Mutating a minibinder against a Psychromonas peroxiredoxin family protein

The target, a peroxiredoxin family protein from Psychromonas: MMIKYINADHLQDLMEAKKTCILNIVAAWCTDCTEQAKNVHSFAHSFTEKGISVFQINVQDEKNLFISPLHQQLTCLFGGHGFPRTILIKQGKIVDADNIEVISKKQLAQLADKFKKQLNLD

The starting minibinder: QTMAEEAVELADQAYGVAVRLGNEELQGYLANARESVLTDPESDTPGVRAMLRKILEDVRREDAEERAAQ

Modelled complex:
């Protein structure tokens, strides 16, 4: 399983358990997020084959309306508005969260290279 | 109909269109989404279903445009 879809409680548990993973924060109304879906499989596969989990969480079903207060709180923790946001988490800490609207295959390949260097992977 | 059944139906419909379009990235994404909702109930959320509906609408539009251009 290359991208696991999670809810806010699961994300909170991952952070508390000090997991190392990649998190993709999306909003269901966001066109850029559905365009990213058309290109993101190879990005995710390159990490899961190396034992790094890739998670995705939807935080808004409708524009500017968070699914719950916890979804809003977690979105703010990771840098706030701006979807899709692709984040590297190391041992429960936010290492790199400034990757907004990384959508194309080329952009995702470049992001994968950056994250692999930050994770010290080949 | 359960939530998991709807998500699986949406993913399967979009997958069929993705095959016709030759979009292997989306095929992989949809197969993974399908497996996720079947094996982990926490992964089947209203947001996931909304995204799958949006993807299905988008690929149907792309497919129709491709057929019209031929």
């Amino acid at each position: 399983m290359m991208i696991k879809y999670i809810n806010a409680d699961h994300l909170q548990d991952l952070m508390e358990a000090k997991k190392t993973c990649i998190l993709n924060i999306v909003a269901a109304w966001c066109t850029d997020c559905t365009e990213q879906a058309k290109n993101v499989h190879s990005f995710a596969h390159s990490f899961t084959e190396k034992g790094i989990s890739v998670f995705q969480i939807n935080v808004q079903d409708e524009k500017n309306l968070f699914i719950s207060p916890l979804h809003q709180q977690l979105t703010c923790l990771f840098g706030g508005h701006g979807f899709p946001r692709t984040i590297l988490i190391k041992q429960g800490k936010i290492v790199d969260a400034d990757n907004i609207e990384v959508i194309s295959k080329k952009q995702l390949a470049q992001l994968a290279d950056k994250f692999k260097k930050q994770l010290n992977l080949d | 109909q359960t939530m998991a059944e709807e998500a699986v139906e949406l993913a399967d419909q979009a997958y069929g269109v993705a095959v016709r379009l030759g979009n292997e990235e989306l095929q992989g994404y949809l197969a993974n989404a399908r497996e996720s909702v079947l094996t982990d109930p926490e992964s089947d959320t209203p947001g996931v279903r909304a995204m799958l509906r949006k993807i299905l609408e988008d690929v149907r539009r792309e497919d129709a445009e491709e057929r019209a251009a031929q």

None of these binders has been made or tested, so every structure and binding effect here is a computed prediction.

Round 1. What happens when the starting design, our first template, takes E35M in helix 2 and D40Y in the following loop? Prediction: The variant is expected to be a weaker binder. In the template, Glu35 rests against the target's Met1, and Asp40 forms a salt bridge with the target's Lys4. The variant cannot be placed reliably on the target, so its contacts are unknown. Losing the charge pair may matter, but the two effects cannot be separated. Neither mutation is kept.

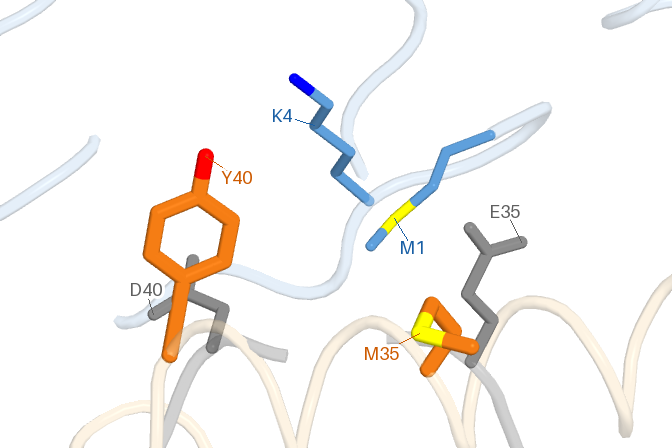
E35M and D40Y beside the target's Met1 and Lys4, with old side chains gray, new ones orange and target residues blue. Only one of the repeated predictions is pictured each time, with dashes for its possible hydrogen bonds; only those that persist from model to model count as bonds in the text.

Round 2. What does M51F, in helix 3, do? Prediction: It is expected to make a much stronger binder. Met51 lies against the target's Val26 and Ala28, whereas Phe51 contacts Val26, Cys33 and Thr34. New hydrogen bonds also appear, from the binder's Ser43 to the backbone of the target's Tyr5, and from the backbone of the binder's Gly47 to the target's Asn58. The ring may help this particular template settle onto a largely nonpolar patch. M51F enters the template.

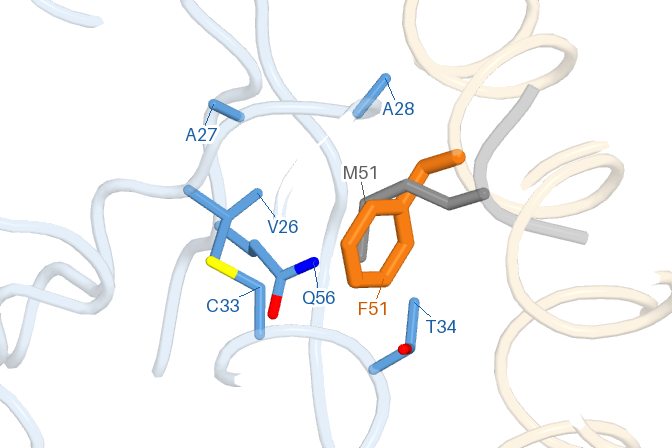
M51F among the target's Val26, Ala28, Cys33 and Thr34.

Round 3. How does the design respond to E25Q and Y29S, both in helix 2? Prediction: A much weaker binder is expected. Glu25 hydrogen-bonds to the backbone of the target's His41 and Ser42 and to the Ser42 side chain; neutral Gln25 loses these bonds and only grazes Lys38, Asn39 and Lys105. Tyr29 covers the target's Ile3, Tyr5, Ala37 and Val40 and hydrogen-bonds to Tyr5 and Gln56, while Ser29 offers just a bond to the Ala37 backbone. Either loss could contribute, and both mutations are dropped.

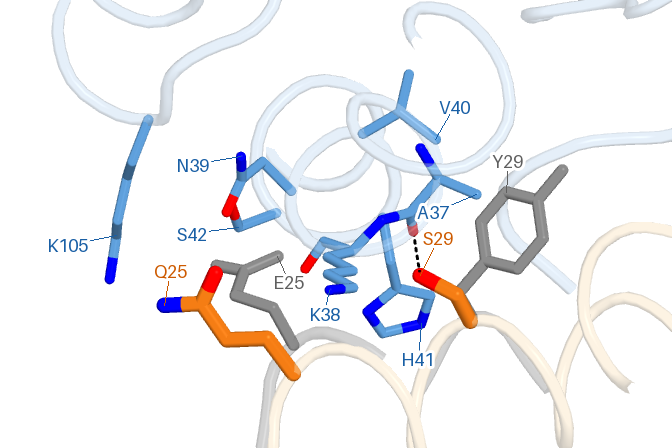
E25Q and Y29S near the target's Ala37 to Ser42 and Lys105.

Round 4. Does V59I, in helix 3, make a difference? Prediction: The result is expected to be a stronger binder. Valine and isoleucine alike only brush the target's Lys38, and the binder's Glu25 stops resting on that lysine. These contacts do not explain the gain, though isoleucine might suit the binder's own helix or core better. V59I is carried forward.

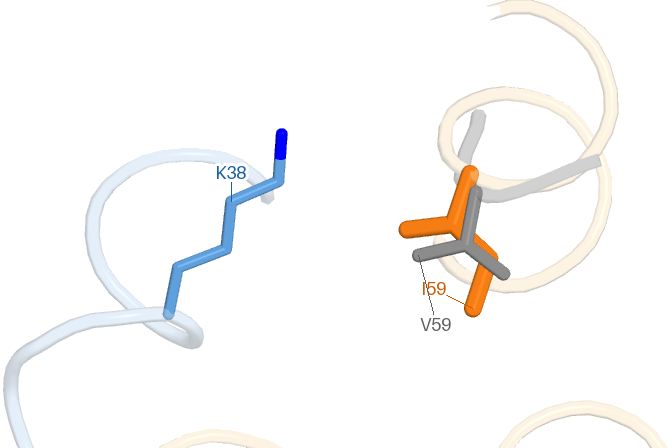
V59I next to the target's Lys38.

Round 5. What follows from R20A, in helix 1? Prediction: Binding is expected to stay about the same. Neither Arg20 nor Ala20 has a lasting contact with the target, which probably explains why the long, charged side chain is dispensable. The binder's Glu25 loses contact with the target's Lys105 at no apparent cost. The template keeps Arg20.

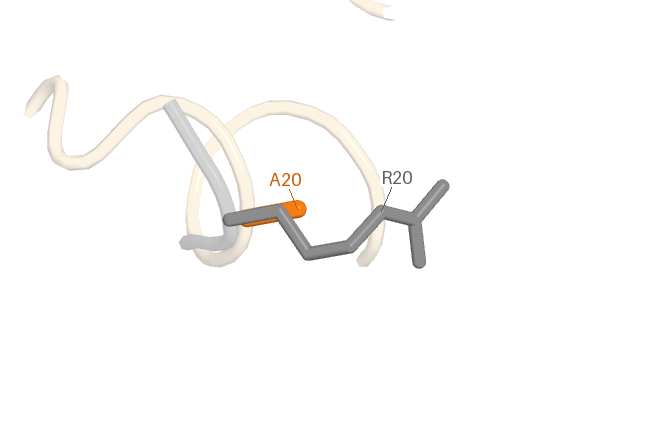
R20A, with no target residue close enough to be drawn.

Round 6. What comes of pairing E6R in helix 1 with T45V in helix 3? Prediction: This variant is expected to be a far stronger binder. Position 6 has no lasting target contact before or after, and Val45 gives up the faint contact of Thr45 with the target's Asn7. Next door, however, the binder's Asp44 gains a backbone-to-backbone hydrogen bond with the target's Tyr5 and settles against Ile6 and Asn7. Some contacts of the binder's Glu25 and Tyr29 fade. The benefit may be indirect, through a loop better placed along the target's strand, and neither mutation can be credited alone. Both join the template.

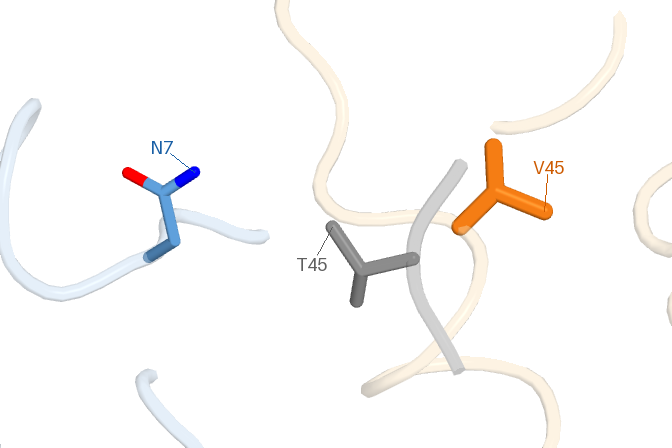
T45V beside the target's Asn7.

Round 7. How does E42I, in the loop between helices 2 and 3, fare? Prediction: It is expected to give neither a stronger nor a weaker binder. Glu42 leans on the target's His10, and Ile42 does the same. That contact apparently needs no negative charge and gains nothing from a hydrophobic side chain. Glu42 stays.

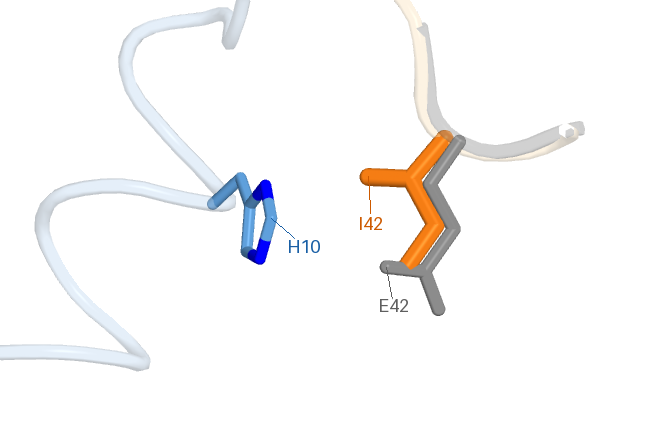
E42I against the target's His10.

Round 8. What is the effect of E25R together with S36Y, both in helix 2? Prediction: The pair is expected to produce a much weaker binder. Arg25 trades the hydrogen bonds of Glu25 to the target's His41 and Ser42 for bonds to Asn39 and the Lys38 backbone, and brings a positive charge close to Lys105. Tyr36 spreads over the target's Met1, Lys4 and Tyr5, where Ser36 meets only Tyr5. The charge reversal is a plausible cause, since arginine cannot accept hydrogen bonds as glutamate does, but the bulky tyrosine may also contribute. Neither is adopted.

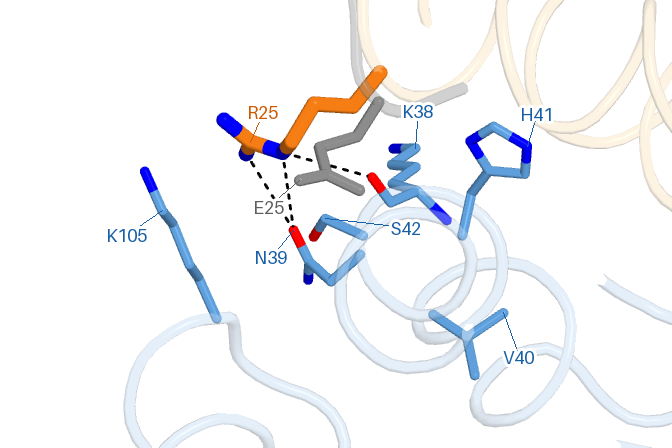
E25R near the target's Lys38, Asn39, His41, Ser42 and Lys105.

Round 9. What about S36D, in helix 2? Prediction: The variant is expected to bind about as well as the template. Asp36 keeps the contact that Ser36 makes with the target's Tyr5, adds a hydrogen bond to its backbone and reaches Met1. The cost of taking a charged group partly out of water may offset these additions. The template retains Ser36.

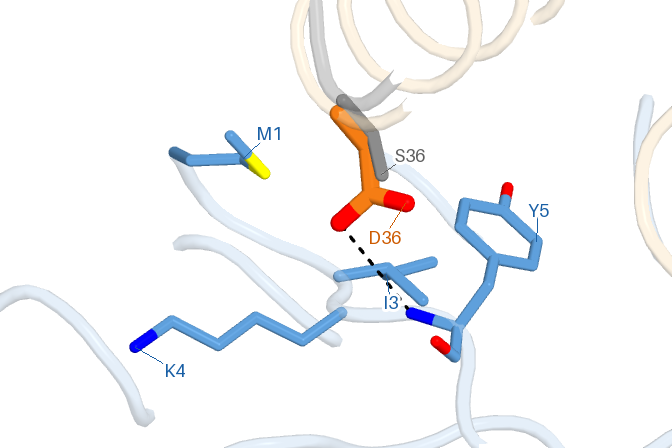
S36D beside the target's Met1, Ile3, Lys4 and Tyr5.

Round 10. Where does Y29T, in helix 2, leave the design? Prediction: Little change in binding is expected. Thr29 gives up the tyrosine's contacts with the target's Ile3, Tyr5 and Val40 and its hydrogen bond to Gln56, bonding instead to the Ala37 backbone. The binder's Asn32 and Phe51 pick up contacts with the target's Ile3 and Ala37, respectively, and may compensate. The ring thus seems dispensable here, which casts suspicion on E25Q in round 3, although both the replacement and the template differ. Tyr29 remains.

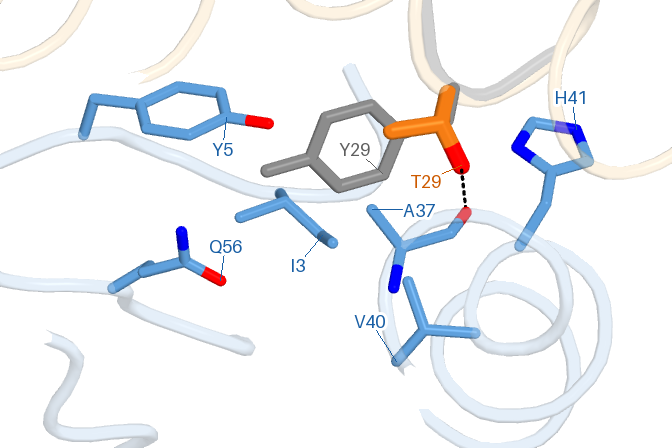
Y29T among the target's Ile3, Tyr5, Ala37, Val40 and Gln56.

Round 11. What if F51M returns methionine to helix 3? Prediction: The design is expected to be about as strong a binder as before. Phe51 contacts the target's Val26, Cys33 and Thr34, while Met51 lies on Val26, Ala28 and Asn58. Given the large predicted gain in round 2, the ring's value seems to depend on the rest of the binder. Perhaps the mutations adopted since then secure the interface enough for either hydrophobic residue to serve. The template holds on to Phe51.

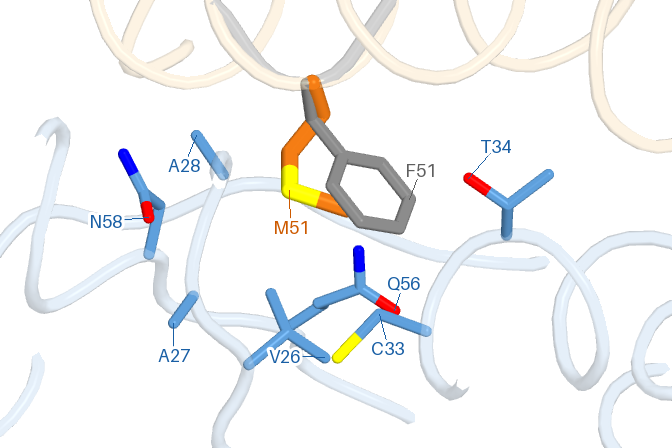
F51M among the target's Val26, Ala28, Cys33, Thr34 and Asn58.

Round 12. How do the neighboring helix 2 mutations E25L and L26R play out? Prediction: A far weaker binder is expected. In the template, Glu25 hydrogen-bonds to the target's His41 and Ser42, and Leu26 nestles against the target's Ala37 and Lys38. No trustworthy binding arrangement emerges for the variant. Leucine's side chain cannot form hydrogen bonds, and arginine would put a positive charge beside a lysine, so either could be responsible. Both are discarded.

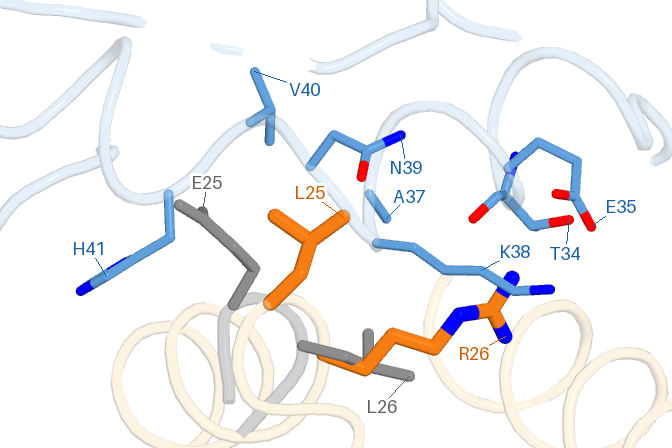
E25L and L26R, with the variant laid onto the template's pose, near the target's Ala37, Lys38, Asn39 and His41.

Round 13. Does V48L, in helix 3, alter binding? Prediction: No appreciable change is expected. Val48 sits against the target's Tyr5, and the larger Leu48 does likewise without finding another partner. There seems to be room for the extra carbon but no reward for it. Val48 stays.

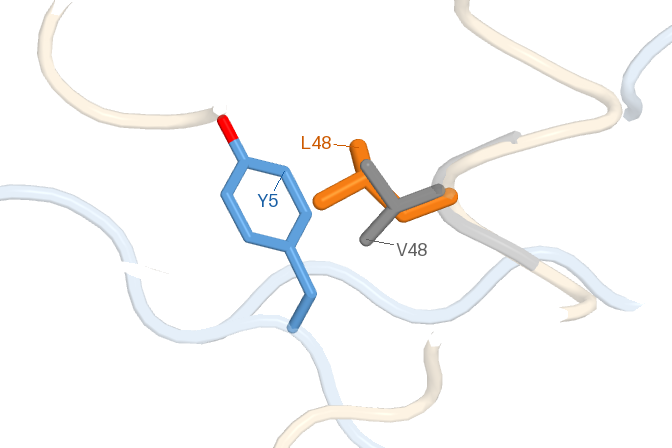
V48L against the target's Tyr5.

Round 14. And V48A, at the same position? Prediction: This variant is expected to be a binder of similar strength to the template. Ala48 still reaches the target's Tyr5, as valine does. Taken with round 13, this suggests that size matters little here among these aliphatic side chains. The template is unchanged.

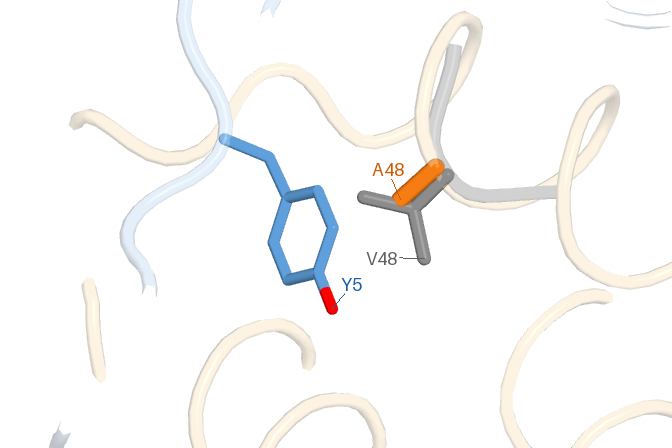
V48A against the target's Tyr5.

Round 15. What does D40I do in the loop after helix 2? Prediction: It is expected to make a weaker binder. In this template Asp40 only skims the target's Met1 and Lys4, and Ile40 only skims Tyr5. Nearby, the binder's Asp44 loses its backbone hydrogen bond with the target's Tyr5, and new bonds elsewhere, including one from Asp44 to the target's Asn7, apparently fail to compensate. Aspartate may support the loop's shape better than a bulkier, more hydrophobic residue, which would also fit round 1. The mutation is set aside.

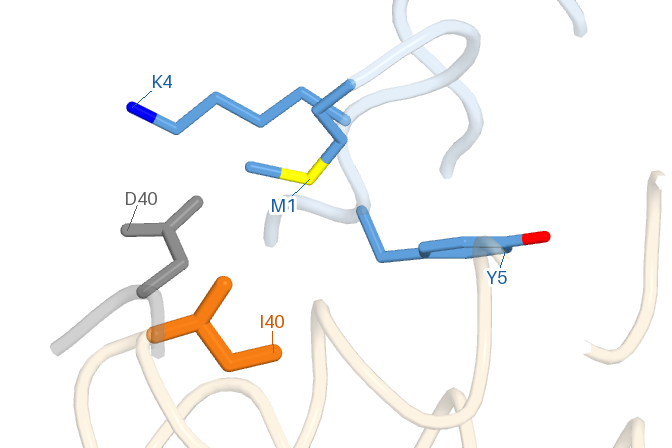
D40I near the target's Met1, Lys4 and Tyr5.

Round 16. Further along that loop, how does E42Q compare? Prediction: The variant is expected to be an equally good binder, more or less. Gln42 keeps the shape of Glu42 without its charge and rests on the target's His10 just as before. As in round 7, the charge looks unimportant, and the template keeps Glu42.

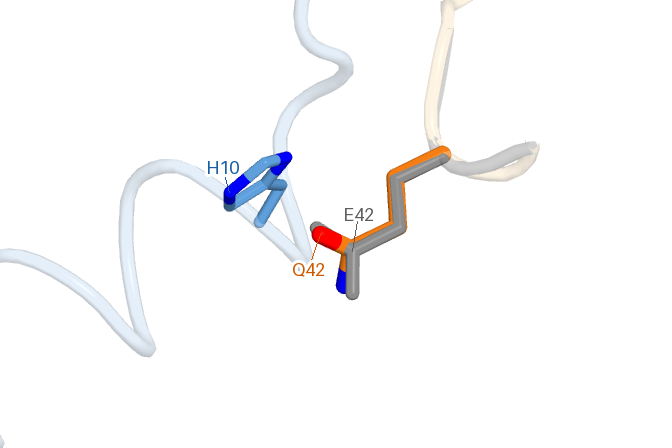
E42Q against the target's His10.

Round 17. What happens with E42R at that loop position? Prediction: Binding is expected to be essentially unchanged. Arg42 preserves the glutamate's contact with the target's His10 and adds a salt bridge to Asp13. Salt bridges exposed to water often contribute little, which may be the case here. E42R is not carried forward.

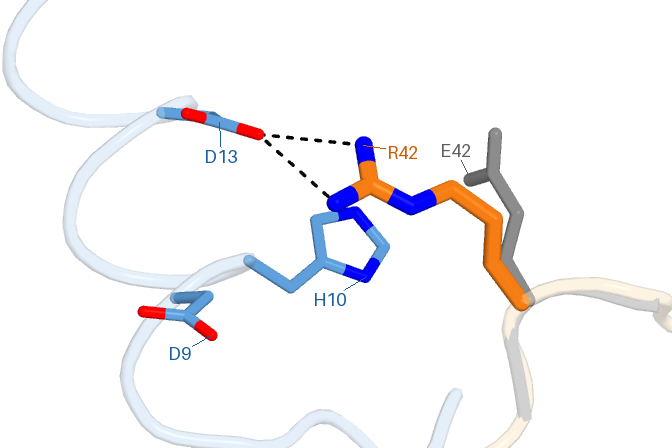
E42R near the target's Asp9, His10 and Asp13.

Round 18. What do A50L and I55L, both in helix 3, do together? Prediction: They are expected to give a binder on a par with the template. Ala50 lightly touches the target's Ala28, Asn58 and Asp61, while Leu50 presses on Asp61, an unpromising partner for a hydrophobic side chain. Leu55 keeps the contact of Ile55 with the target's Thr34 and adds Ala37. The binder's Leu26 and Tyr29 meanwhile lose contact with the target's Ala37 and Tyr5, respectively, so packing may simply be redistributed. Neither mutation is retained.

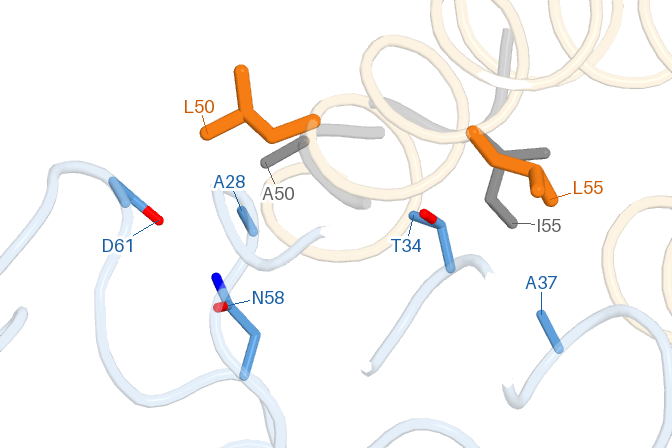
A50L and I55L near the target's Ala28, Thr34, Ala37, Asn58 and Asp61.

Round 19. How does the design take G28I, in helix 2? Prediction: It is expected to be no stronger or weaker a binder to any clear degree. Gly28 hardly reaches the target's His41, whereas Ile28 rests against it, and the binder's Glu25 regains contact with that histidine too. The added packing may be too peripheral to count. Gly28 stays.

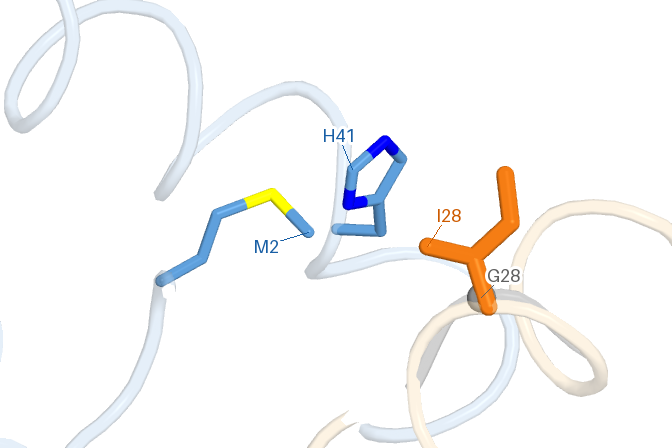
G28I beside the target's Met2 and His41.

The best design is the template from round 6, carrying E6R, T45V, M51F and V59I. It is expected to be a much stronger binder than the starting design, and its interface is predicted with confidence.

The final sequence: QTMAERAVELADQAYGVAVRLGNEELQGYLANARESVLTDPESDVPGVRAFLRKILEDIRREDAEERAAQ

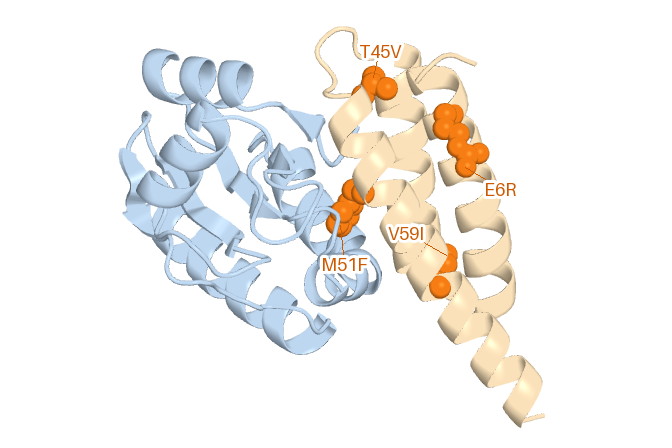
The whole final complex, with the target pale blue, the binder pale orange and side chains that differ from the start as orange spheres.

What does this target want from a binder? On helix 2, the predictions favor glutamate at position 25, hydrogen-bonded to the target's His41 and Ser42, with hydrophobic Leu26 against the target's Ala37 and Lys38. Every variant that replaces Glu25 is expected to be a much weaker binder, though each carries a second mutation. The binder's Tyr29, Ala33, Ser36 and Val48 surround the target's Tyr5, but there is latitude: threonine serves at 29, aspartate at 36, and alanine or leucine at 48.

In the loop, the predictions favor aspartate at 40 and a backbone that lets the binder's Asp44 pair with the target's Tyr5, an arrangement that appears when Arg6 and Val45 arrive together. On helix 3, they favor a sizable hydrophobic residue at 51 over the target's Val26, with phenylalanine better in the starting design and methionine comparable later, and isoleucine over valine at 59. In the final model, the binder's Lys54, Ile55 and Asp58 also gather around the target's Thr34, and its Glu62 pairs with the target's Lys38, though none is tested on its own.

The predictions argue against removing or reversing the charge at 25 and against bulky hydrophobic residues at 40. They offer no reward for the extra contacts tried at 28, 42, 50 and 55, so a new contact alone is no reason to expect a stronger binder.